Interviewer: The target is methylphosphotriester-DNA--protein-cysteine S-methyltransferase from Eubacteriales, possibly a single domain of it: MKMNEQEKMLAIQNRDTSYDGKFIYGVKTTKIICRPGCPAKVPLEKNIMFFDTIEEAIEKGYRPCKRCKPKFVHQSQEEK

The starting antibody Fv, with its heavy chain (HC) and light chain (LC) each numbered sequentially, is: VH: EVQLVESGGGLIQPGGSLRLSCAASGLPLRLLVMHWVRQAPGKGLEWVSVLLMLGPTHYADSVKGRFTISRNNSKNTLYLQMNSLRAEDTAIYYCARKFNGAFDSWGQGTLVTVSS VL: DIQMTQSPSSVSASVGDRVTITCRASQGISDNLAWYQQKPGKAPQLLIYAADTLQSGVPPRFSGSGSGTDFTLTITSLQPEDFASYYCQQYTGDYPWTFGGGTKVEIK

Predicted structure:
Amino acid sequence: MKMNEQEKMLAIQNRDTSYDGKFIYGVKTTKIICRPGCPAKVPLEKNIMFFDTIEEAIEKGYRPCKRCKPKFVHQSQEEK
Amino acid sequence: EVQLVESGGGLIQPGGSLRLSCAASGLPLRLLVMHWVRQAPGKGLEWVSVLLMLGPTHYADSVKGRFTISRNNSKNTLYLQMNSLRAEDTAIYYCARKFNGAFDSWGQGTLVTVSS
Amino acid sequence: DIQMTQSPSSVSASVGDRVTITCRASQGISDNLAWYQQKPGKAPQLLIYAADTLQSGVPPRFSGSGSGTDFTLTITSLQPEDFASYYCQQYTGDYPWTFGGGTKVEIK
């Protein structure tokens, strides 16, 4: 696991809202996209998938979580 | 496995200042969501503060403006700077790590007594 | 702020007894509730998170239930090591996070 993936995984497991808008993740079993601070139960690590864009996730059949309604600041780092 | 050890407690007069430390091991502190929780003698638990991985902080109203949570990642140590201390701040102070929404790792606590 | 009301404040029980502790939130918190055990002179330890999920290493005699505002911790066969104080805690999105007032489980 790369360090960036370890950080993202821990942000999810910590439900760290400071990462909201920095990335999104998908839950393989439900096909739901969530923000890192999602108040729903944290999925098992093996069921978490990362996407580069929300569009990629939607194309692969994922849909936004109704509880957390994720927003995604895509790959452009200049949106700082 | 994350392990946490608090230090820096002691006896201080009202209006004084004190800095608590929480040494972490097992994971880099920059990858943890850290909280302070306190317990007055013979009383229940009270949440004090949180430091999120990317830096944002939140505080209980009772300590806001007086306490500052911070960290030094190179020393893997969390801090609580406590200023303008009051008698009601007397408590055992615990640092705790959030995981899966709850506090799954706690230090053993350090006692702060604010008394004339 | 979300107030957590925990009852009873204390209970006297014998080894083998079934003990039930309740926790009520002043507003809905979904399943964002944890239970902690604290033995005298020690730090709290996590028993249950997400209302009903046992933390690794917690004996199966502990169980949690509830959602929304009303939650229950049950110990189905009390053991000598279970005499301790128990706290519920909500961790729904916004701060502050708040604890119940605690329940002391004492030997009869």
């Amino acid at each position: 696991m790369k360090m960036n993936e370890q950080e993202k995984m821990l942000a999810i497991q910590n439900r760290d809202t400071s990462y909201d808008g920095k990335f999104i993740y998908g839950v393989k079993t439900t096909k739901i996209i969530c923000r890192p601070g999602c108040p729903a139960k944290v999925p098992l690590e093996k069921n978490i998938m990362f996407f580069d864009t929300i569009e990629e996730a939607i194309e692969k059949g994922y849909r936004p979580c109704k509880r957390c309604k994720p927003k995604f600041v895509h790959q452009s780092q200049e949106e700082k | 496995e994350v392990q946490l050890v608090e230090s820096g407690g002691g006896l201080i007069q009202p209006g004084g200042s004190l800095r608590l430390s929480c040494a972490a091991s097992g994971l880099p502190l920059r990858l943890l969501v850290m909280h302070w929780v306190r317990q007055a003698p013979g009383k229940g638990l009270e949440w004090v503060s949180v430091l999120l991985m990317l830096g944002p902080t939140h505080y209980a109203d009772s300590v806001k403006g007086r306490f500052t949570i911070s960290r030094n990642n190179s020393k893997n140590t969390l801090y609580l700077q406590m200023n303008s201390l009051r008698a009601e701040d007397t408590a055992i102070y615990y640092c705790a790590r959030k995981f899966n929404g709850a506090f799954d790792s706690w230090g053993q606590g350090t006692l702060v007594t604010v008394s004339s | 702020d979300i107030q957590m009301t925990q009852s009873p404040s204390s209970v006297s029980a014998s080894v083998g007894d079934r003990v039930t502790i309740t926790c009520r939130a002043s507003q809905g918190i979904s399943d964002n509730l944890a239970w902690y055990q604290q033995k005298p002179g020690k730090a709290p330890q996590l028993l249950i998170y997400a209302a009903d999920t046992l933390q690794s290493g917690v004996p199966p005699r502990f169980s949690g239930s509830g959602s929304g505002t009303d939650f229950t911790l049950t110990i189905t066969s009390l053991q000598p090591e279970d005499f301790a104080s128990y706290y519920c805690q909500q961790y729904t999105g916004d701060y502050p996070w708040t604890f119940g007032g605690g329940t002391k489980v004492e030997i009869k």

Designer: Every structure here, and every gain, loss or tie, is a computed estimate rather than a measurement.

Interviewer: What happens with HC L32M, in CDR-H1?

Designer: The leucine only grazes target N14. The design scores level with its parent, the starting antibody, so the mutation is not kept. Methionine grazes N14 too, and a swap between nonpolar side chains probably matters little with so slight a contact.

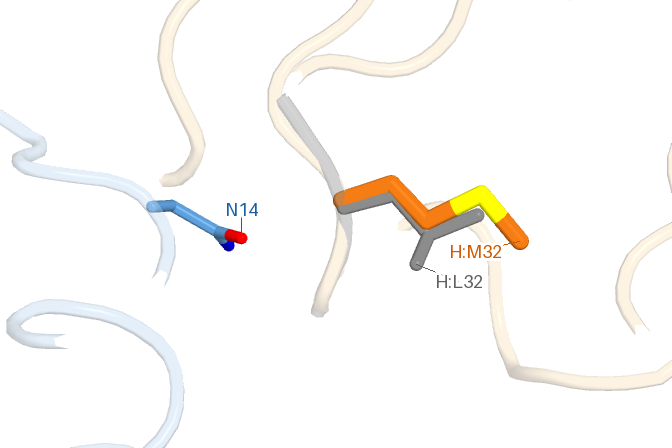
HC L32M is shown beside target N14, with the old side chain gray, the new one orange and target residues blue. Here and below, any dashes link polar atoms that lie close in one sampled model; the text counts only contacts that most of the models share.

Interviewer: And HC L27M, in the same loop?

Designer: L27 has no consistent contact with the target. The score is essentially unchanged, and leucine stays. Methionine just brushes target L10, apparently too lightly to matter.

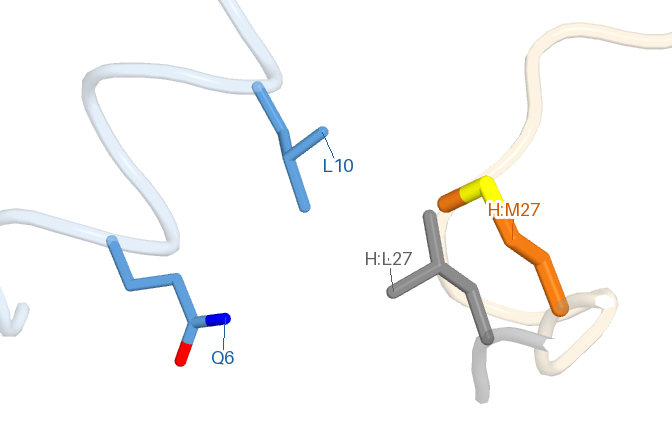
HC L27M is shown with target Q6 and L10.

Interviewer: What about LC N32T, in CDR-L1?

Designer: The asparagine hydrogen-bonds to target R15. This design ties with the parent and is set aside. Threonine gives up that bond and rests against target P39, while LC Y91 loses its packing on R15. The new contact may offset the losses.

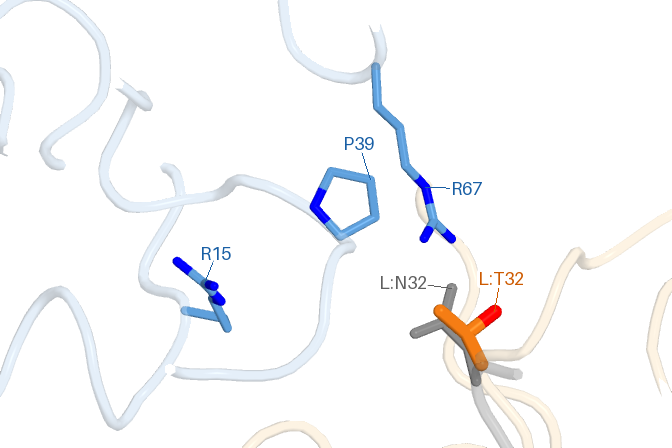
LC N32T is shown with target R15, P39 and R67.

Interviewer: How does HC M53L fare, in CDR-H2?

Designer: The methionine lies against target L10, A11, D16 and Y19, and forms a backbone hydrogen bond to D16. The design scores far below the parent. No reliable pose emerges, so I can only infer that branched leucine cannot fit where the slender, flexible methionine does.

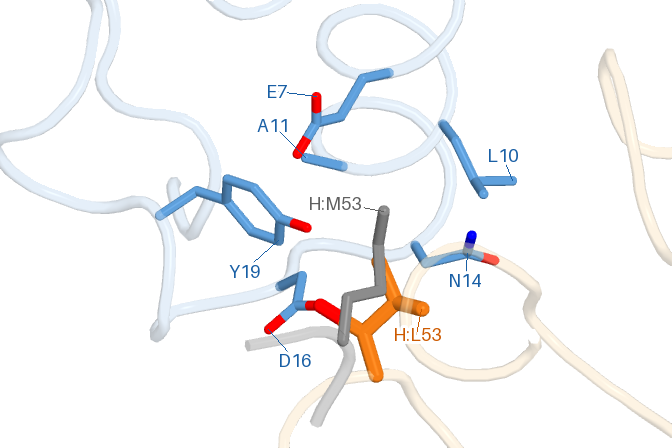
HC M53L is shown with target E7, L10, A11, N14, D16 and Y19.

Interviewer: What does HC R30I do?

Designer: This CDR-H1 arginine makes no lasting target contact. The design is inferior by the score. Isoleucine makes none either, so the contacts do not explain the drop.

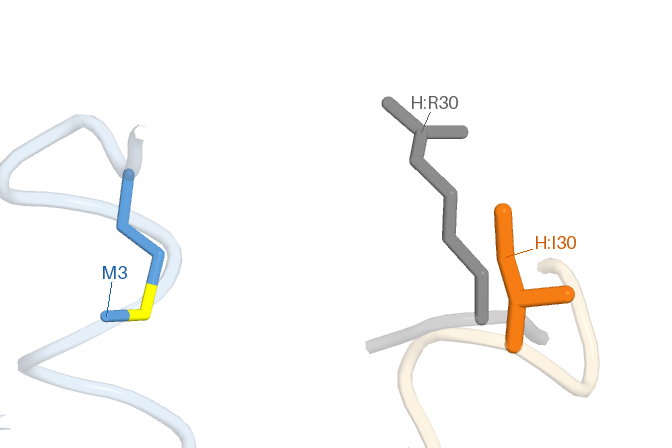
HC R30I is shown with target M3.

Interviewer: And LC Y91W, in CDR-L3?

Designer: The tyrosine packs against target R15. The design scores below the parent. Tryptophan keeps that contact and reaches target V42, and HC K98 now touches target N14, but HC L31 loses its backbone hydrogen bond to N14. The larger ring may shift how the heavy chain sits.

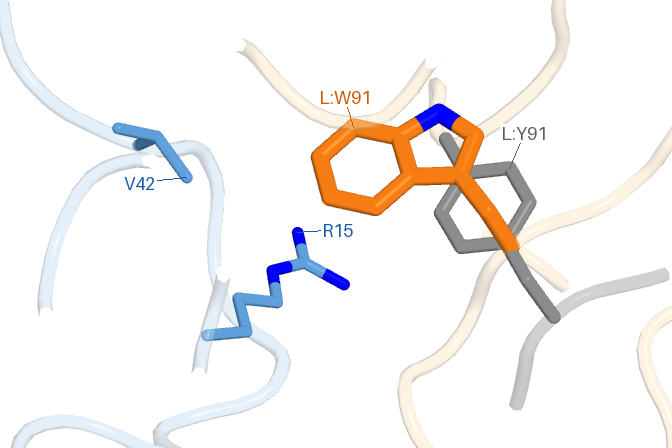
LC Y91W is shown with target R15 and V42.

Interviewer: What comes of HC N100L, in CDR-H3?

Designer: The asparagine's backbone hydrogen-bonds to the backbone of target Q13. This design is superior by the score and becomes the parent. Leucine preserves the bond and adds packing against Q13 and target V42. A nonpolar side chain probably suits the valine and the hydrocarbon part of the glutamine better than an amide does.

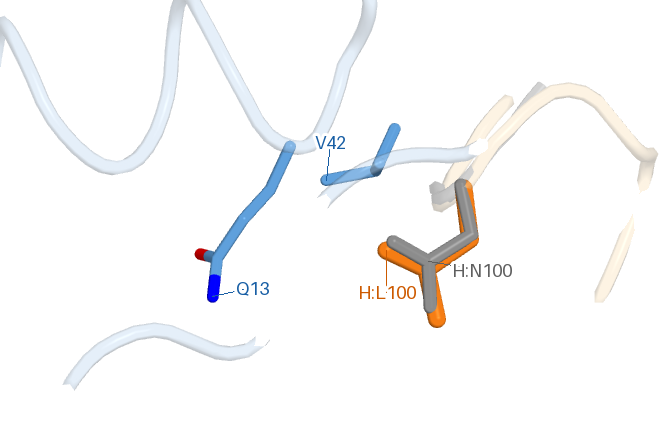
HC N100L is shown with target Q13 and V42.

Interviewer: On that parent, what about HC M53Q?

Designer: Here methionine touches target L10, A11, N14, D16 and Y19, with its backbone bond to D16. The design scores below the parent. Glutamine keeps the backbone bond and the packing on D16 and Y19, and hydrogen-bonds to N14 and Y19, but loses L10 and A11. Polar bonds seem a poor trade for that nonpolar contact. Together with the leucine result, this suggests the site needs a side chain both unbranched and hydrophobic.

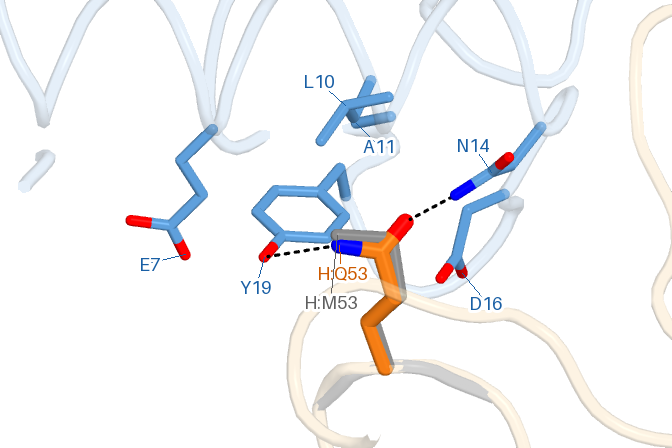
HC M53Q is shown with target E7, L10, A11, N14, D16 and Y19.

Interviewer: How about HC L100G?

Designer: The leucine sits against target Q13 and V42 and shares a backbone bond with Q13. By the score, the design is far inferior, and its placement on the target is uncertain. Glycine removes the side chain and may also loosen the loop that presents the backbone bond.

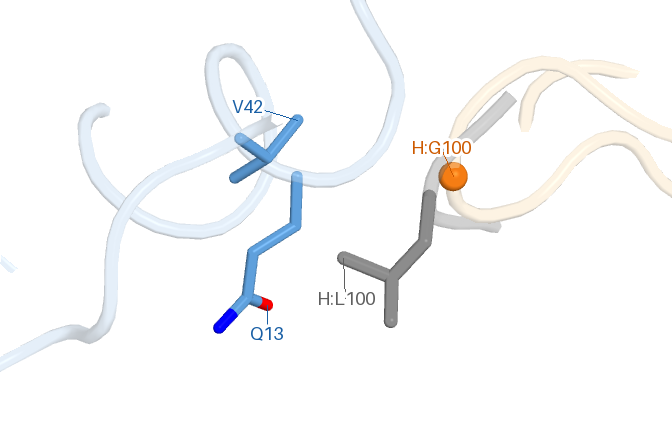
HC L100G is shown with target Q13 and V42.

Interviewer: What happens with LC S30Y, in CDR-L1?

Designer: The serine hydrogen-bonds to target R67. The design scores about the same as the parent, so serine remains. Tyrosine packs against R67 instead, and HC M53 loses touch with target A11. That arginine seems to accept either a hydroxyl or a ring as its partner.

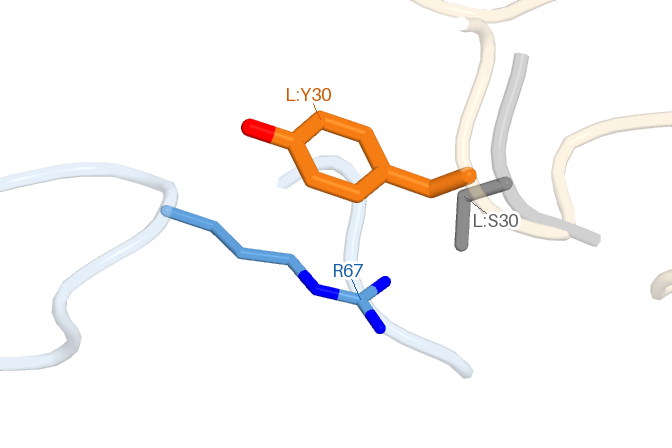
LC S30Y is shown with target R67.

Interviewer: And LC N32Y?

Designer: In this parent, the asparagine hydrogen-bonds to target R15 and the backbone of target P39. The design falls far below the parent in score, with no dependable pose. Since small threonine is tolerated in the starting antibody, the likely trouble is the ring's bulk.

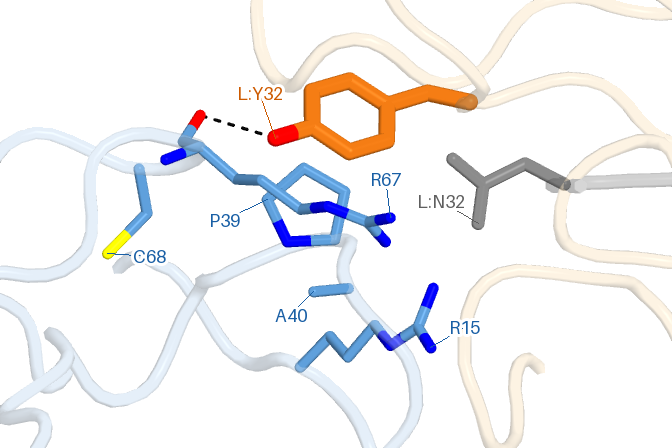
LC N32Y is shown with target R15, P39, A40, R67 and C68.

Interviewer: What about LC N32D?

Designer: It replaces the same amide, bonded to target R15 and P39, with a carboxylate of similar size. The design is inferior by the score. Aspartate forms a salt bridge with R15 but loses the P39 bond, as it cannot donate a hydrogen to a backbone carbonyl. HC L31 and M53 also lose contacts with target N14, and HC K98 loses its bond to the R15 backbone. The charge pairing may pull the interface out of alignment.

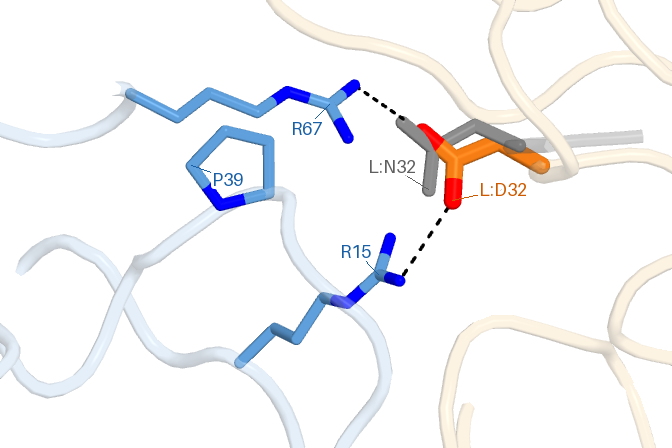
LC N32D is shown with target R15, P39 and R67.

Interviewer: How does HC L54W do, in CDR-H2?

Designer: The leucine lies against target S18 and Y19, with a backbone hydrogen bond to S18. The design scores far below the parent and has no trustworthy pose. Tryptophan may be too large to sit against this helical stretch.

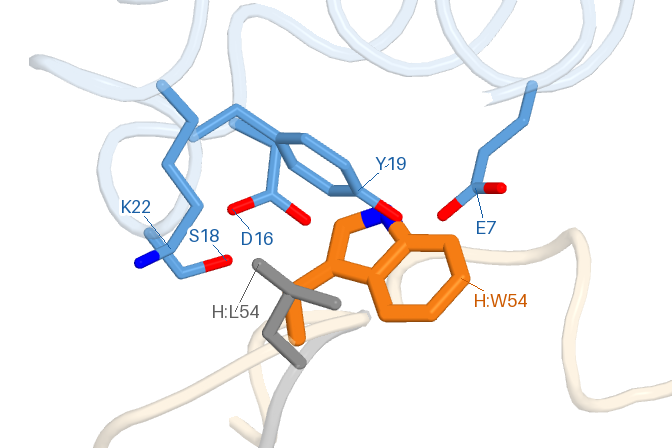
HC L54W is laid onto the parent's pose, with target E7, D16, S18, Y19 and K22.

Interviewer: And HC L54I?

Designer: This puts an isomer in place of the leucine on target S18 and Y19. It is also far inferior by the score, again without a reliable pose. Size alone therefore cannot explain this position. Isoleucine branches closer to the backbone, which might disturb the loop, so shape seems to matter too.

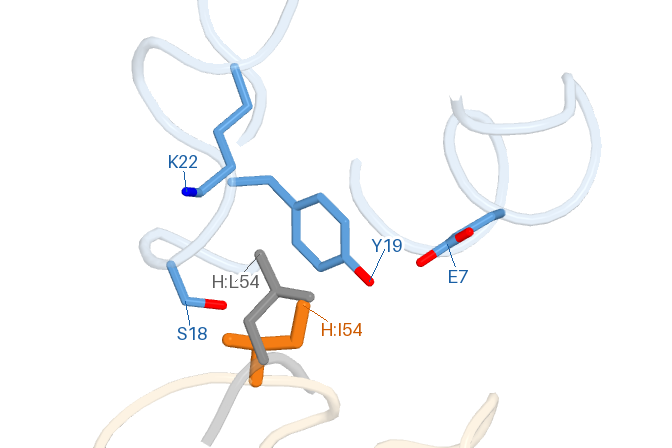
HC L54I is shown with target E7, S18, Y19 and K22.

Interviewer: What does HC F99L do, in CDR-H3?

Designer: The phenylalanine rests on target Q13. The design scores far below the parent. Leucine still touches Q13, but in CDR-L2, LC A50 loses its packing on target K41 and LC T53 loses its hydrogen bond to it. The ring may help position the light chain, though that link is indirect.

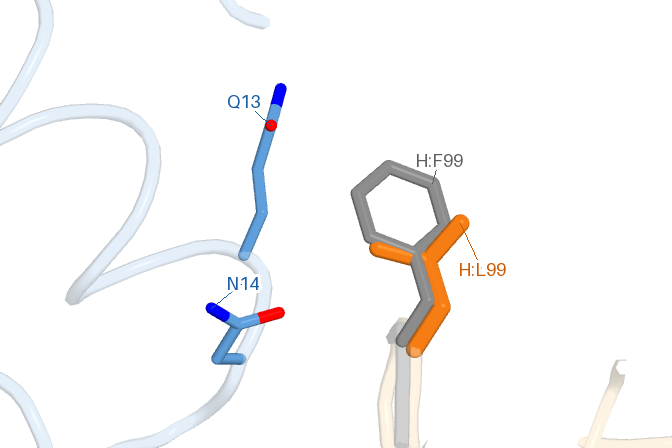
HC F99L is shown with target Q13 and N14.

Interviewer: What about LC Y91W, now with HC L100 present?

Designer: In this parent, the tyrosine packs against target R15 and also makes a backbone hydrogen bond to it. The design is far inferior by the score. Tryptophan keeps both interactions, yet HC M53 loses target N14, HC K98 loses the R15 backbone, and LC A50 loses target K41. As before, the larger ring seems to cost contacts elsewhere.

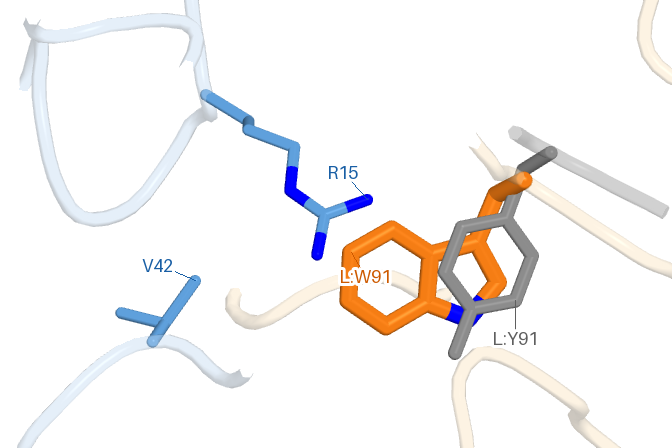
LC Y91W is shown in the HC L100 background with target R15 and V42.

Interviewer: And HC K98Q, in CDR-H3?

Designer: The lysine hydrogen-bonds to the backbones of target N14 and R15. The design scores above the parent and replaces it. Glutamine keeps only the N14 bond, and HC M53 loses contact with target A11 and N14, so the contacts do not account for the gain. Removing a positive charge near R15 may help.

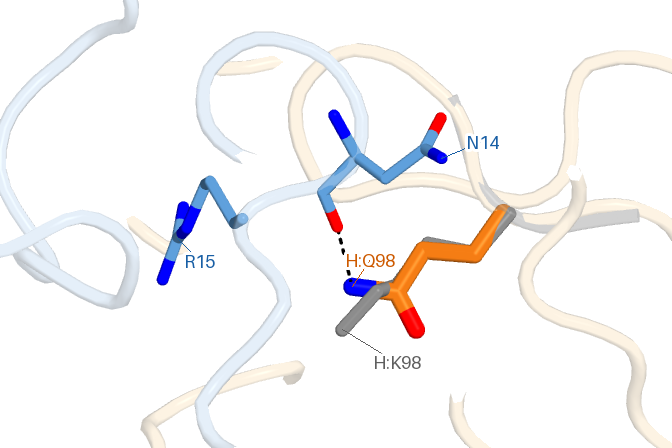
HC K98Q is shown with target N14 and R15.

Interviewer: Which design is best overall?

Designer: The one carrying HC N100L and K98Q, which scores far above the starting antibody, with moderate confidence in its predicted interface: VH: EVQLVESGGGLIQPGGSLRLSCAASGLPLRLLVMHWVRQAPGKGLEWVSVLLMLGPTHYADSVKGRFTISRNNSKNTLYLQMNSLRAEDTAIYYCARQFLGAFDSWGQGTLVTVSS VL: DIQMTQSPSSVSASVGDRVTITCRASQGISDNLAWYQQKPGKAPQLLIYAADTLQSGVPPRFSGSGSGTDFTLTITSLQPEDFASYYCQQYTGDYPWTFGGGTKVEIK

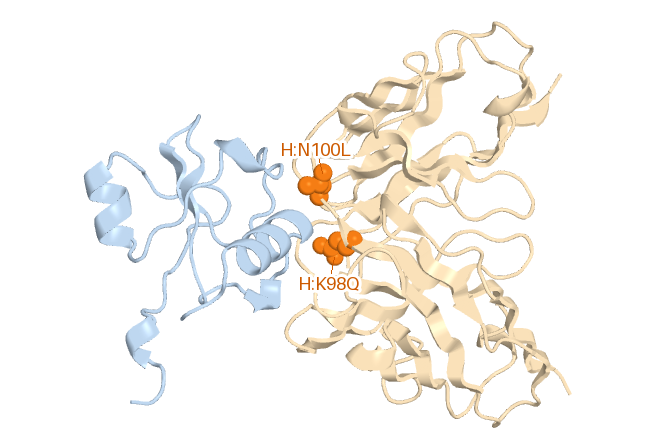
The final complex is shown with the target pale blue, the binder pale orange and the side chains that differ from the start as orange spheres.

Interviewer: What does this target want from a binder?

Designer: The predictions favor closely fitted nonpolar side chains along target residues L10 to Y19, supported by backbone hydrogen bonds. HC L31, V33, L52 and P56 contribute there, though none is varied. In CDR-H2, flexible methionine at HC 53 covers target L10, D16 and Y19, and leucine at HC 54 fits S18, Y19 and K22. In CDR-H3, the predictions favor neutral glutamine at HC 98 by the target N14 backbone, phenylalanine at HC 99 on Q13, and leucine at HC 100 against Q13 and V42.

On the light chain, they favor tyrosine at LC 91 against target R15 and a small, uncharged residue at LC 32 near R15 and P39. LC A50 and T53 meet target K41, while LC 30 can offer target R67 either serine or tyrosine.

They disfavor large rings at LC 32 and HC 54, tryptophan at LC 91, aspartate at LC 32, glutamine at HC 53, glycine at HC 100 and, for unclear reasons, isoleucine at HC 30. Even mild-looking swaps at HC 53, 54 and 99 are predicted to be costly, and a new salt bridge or hydrogen bond is no guarantee of a better design when other contacts are lost.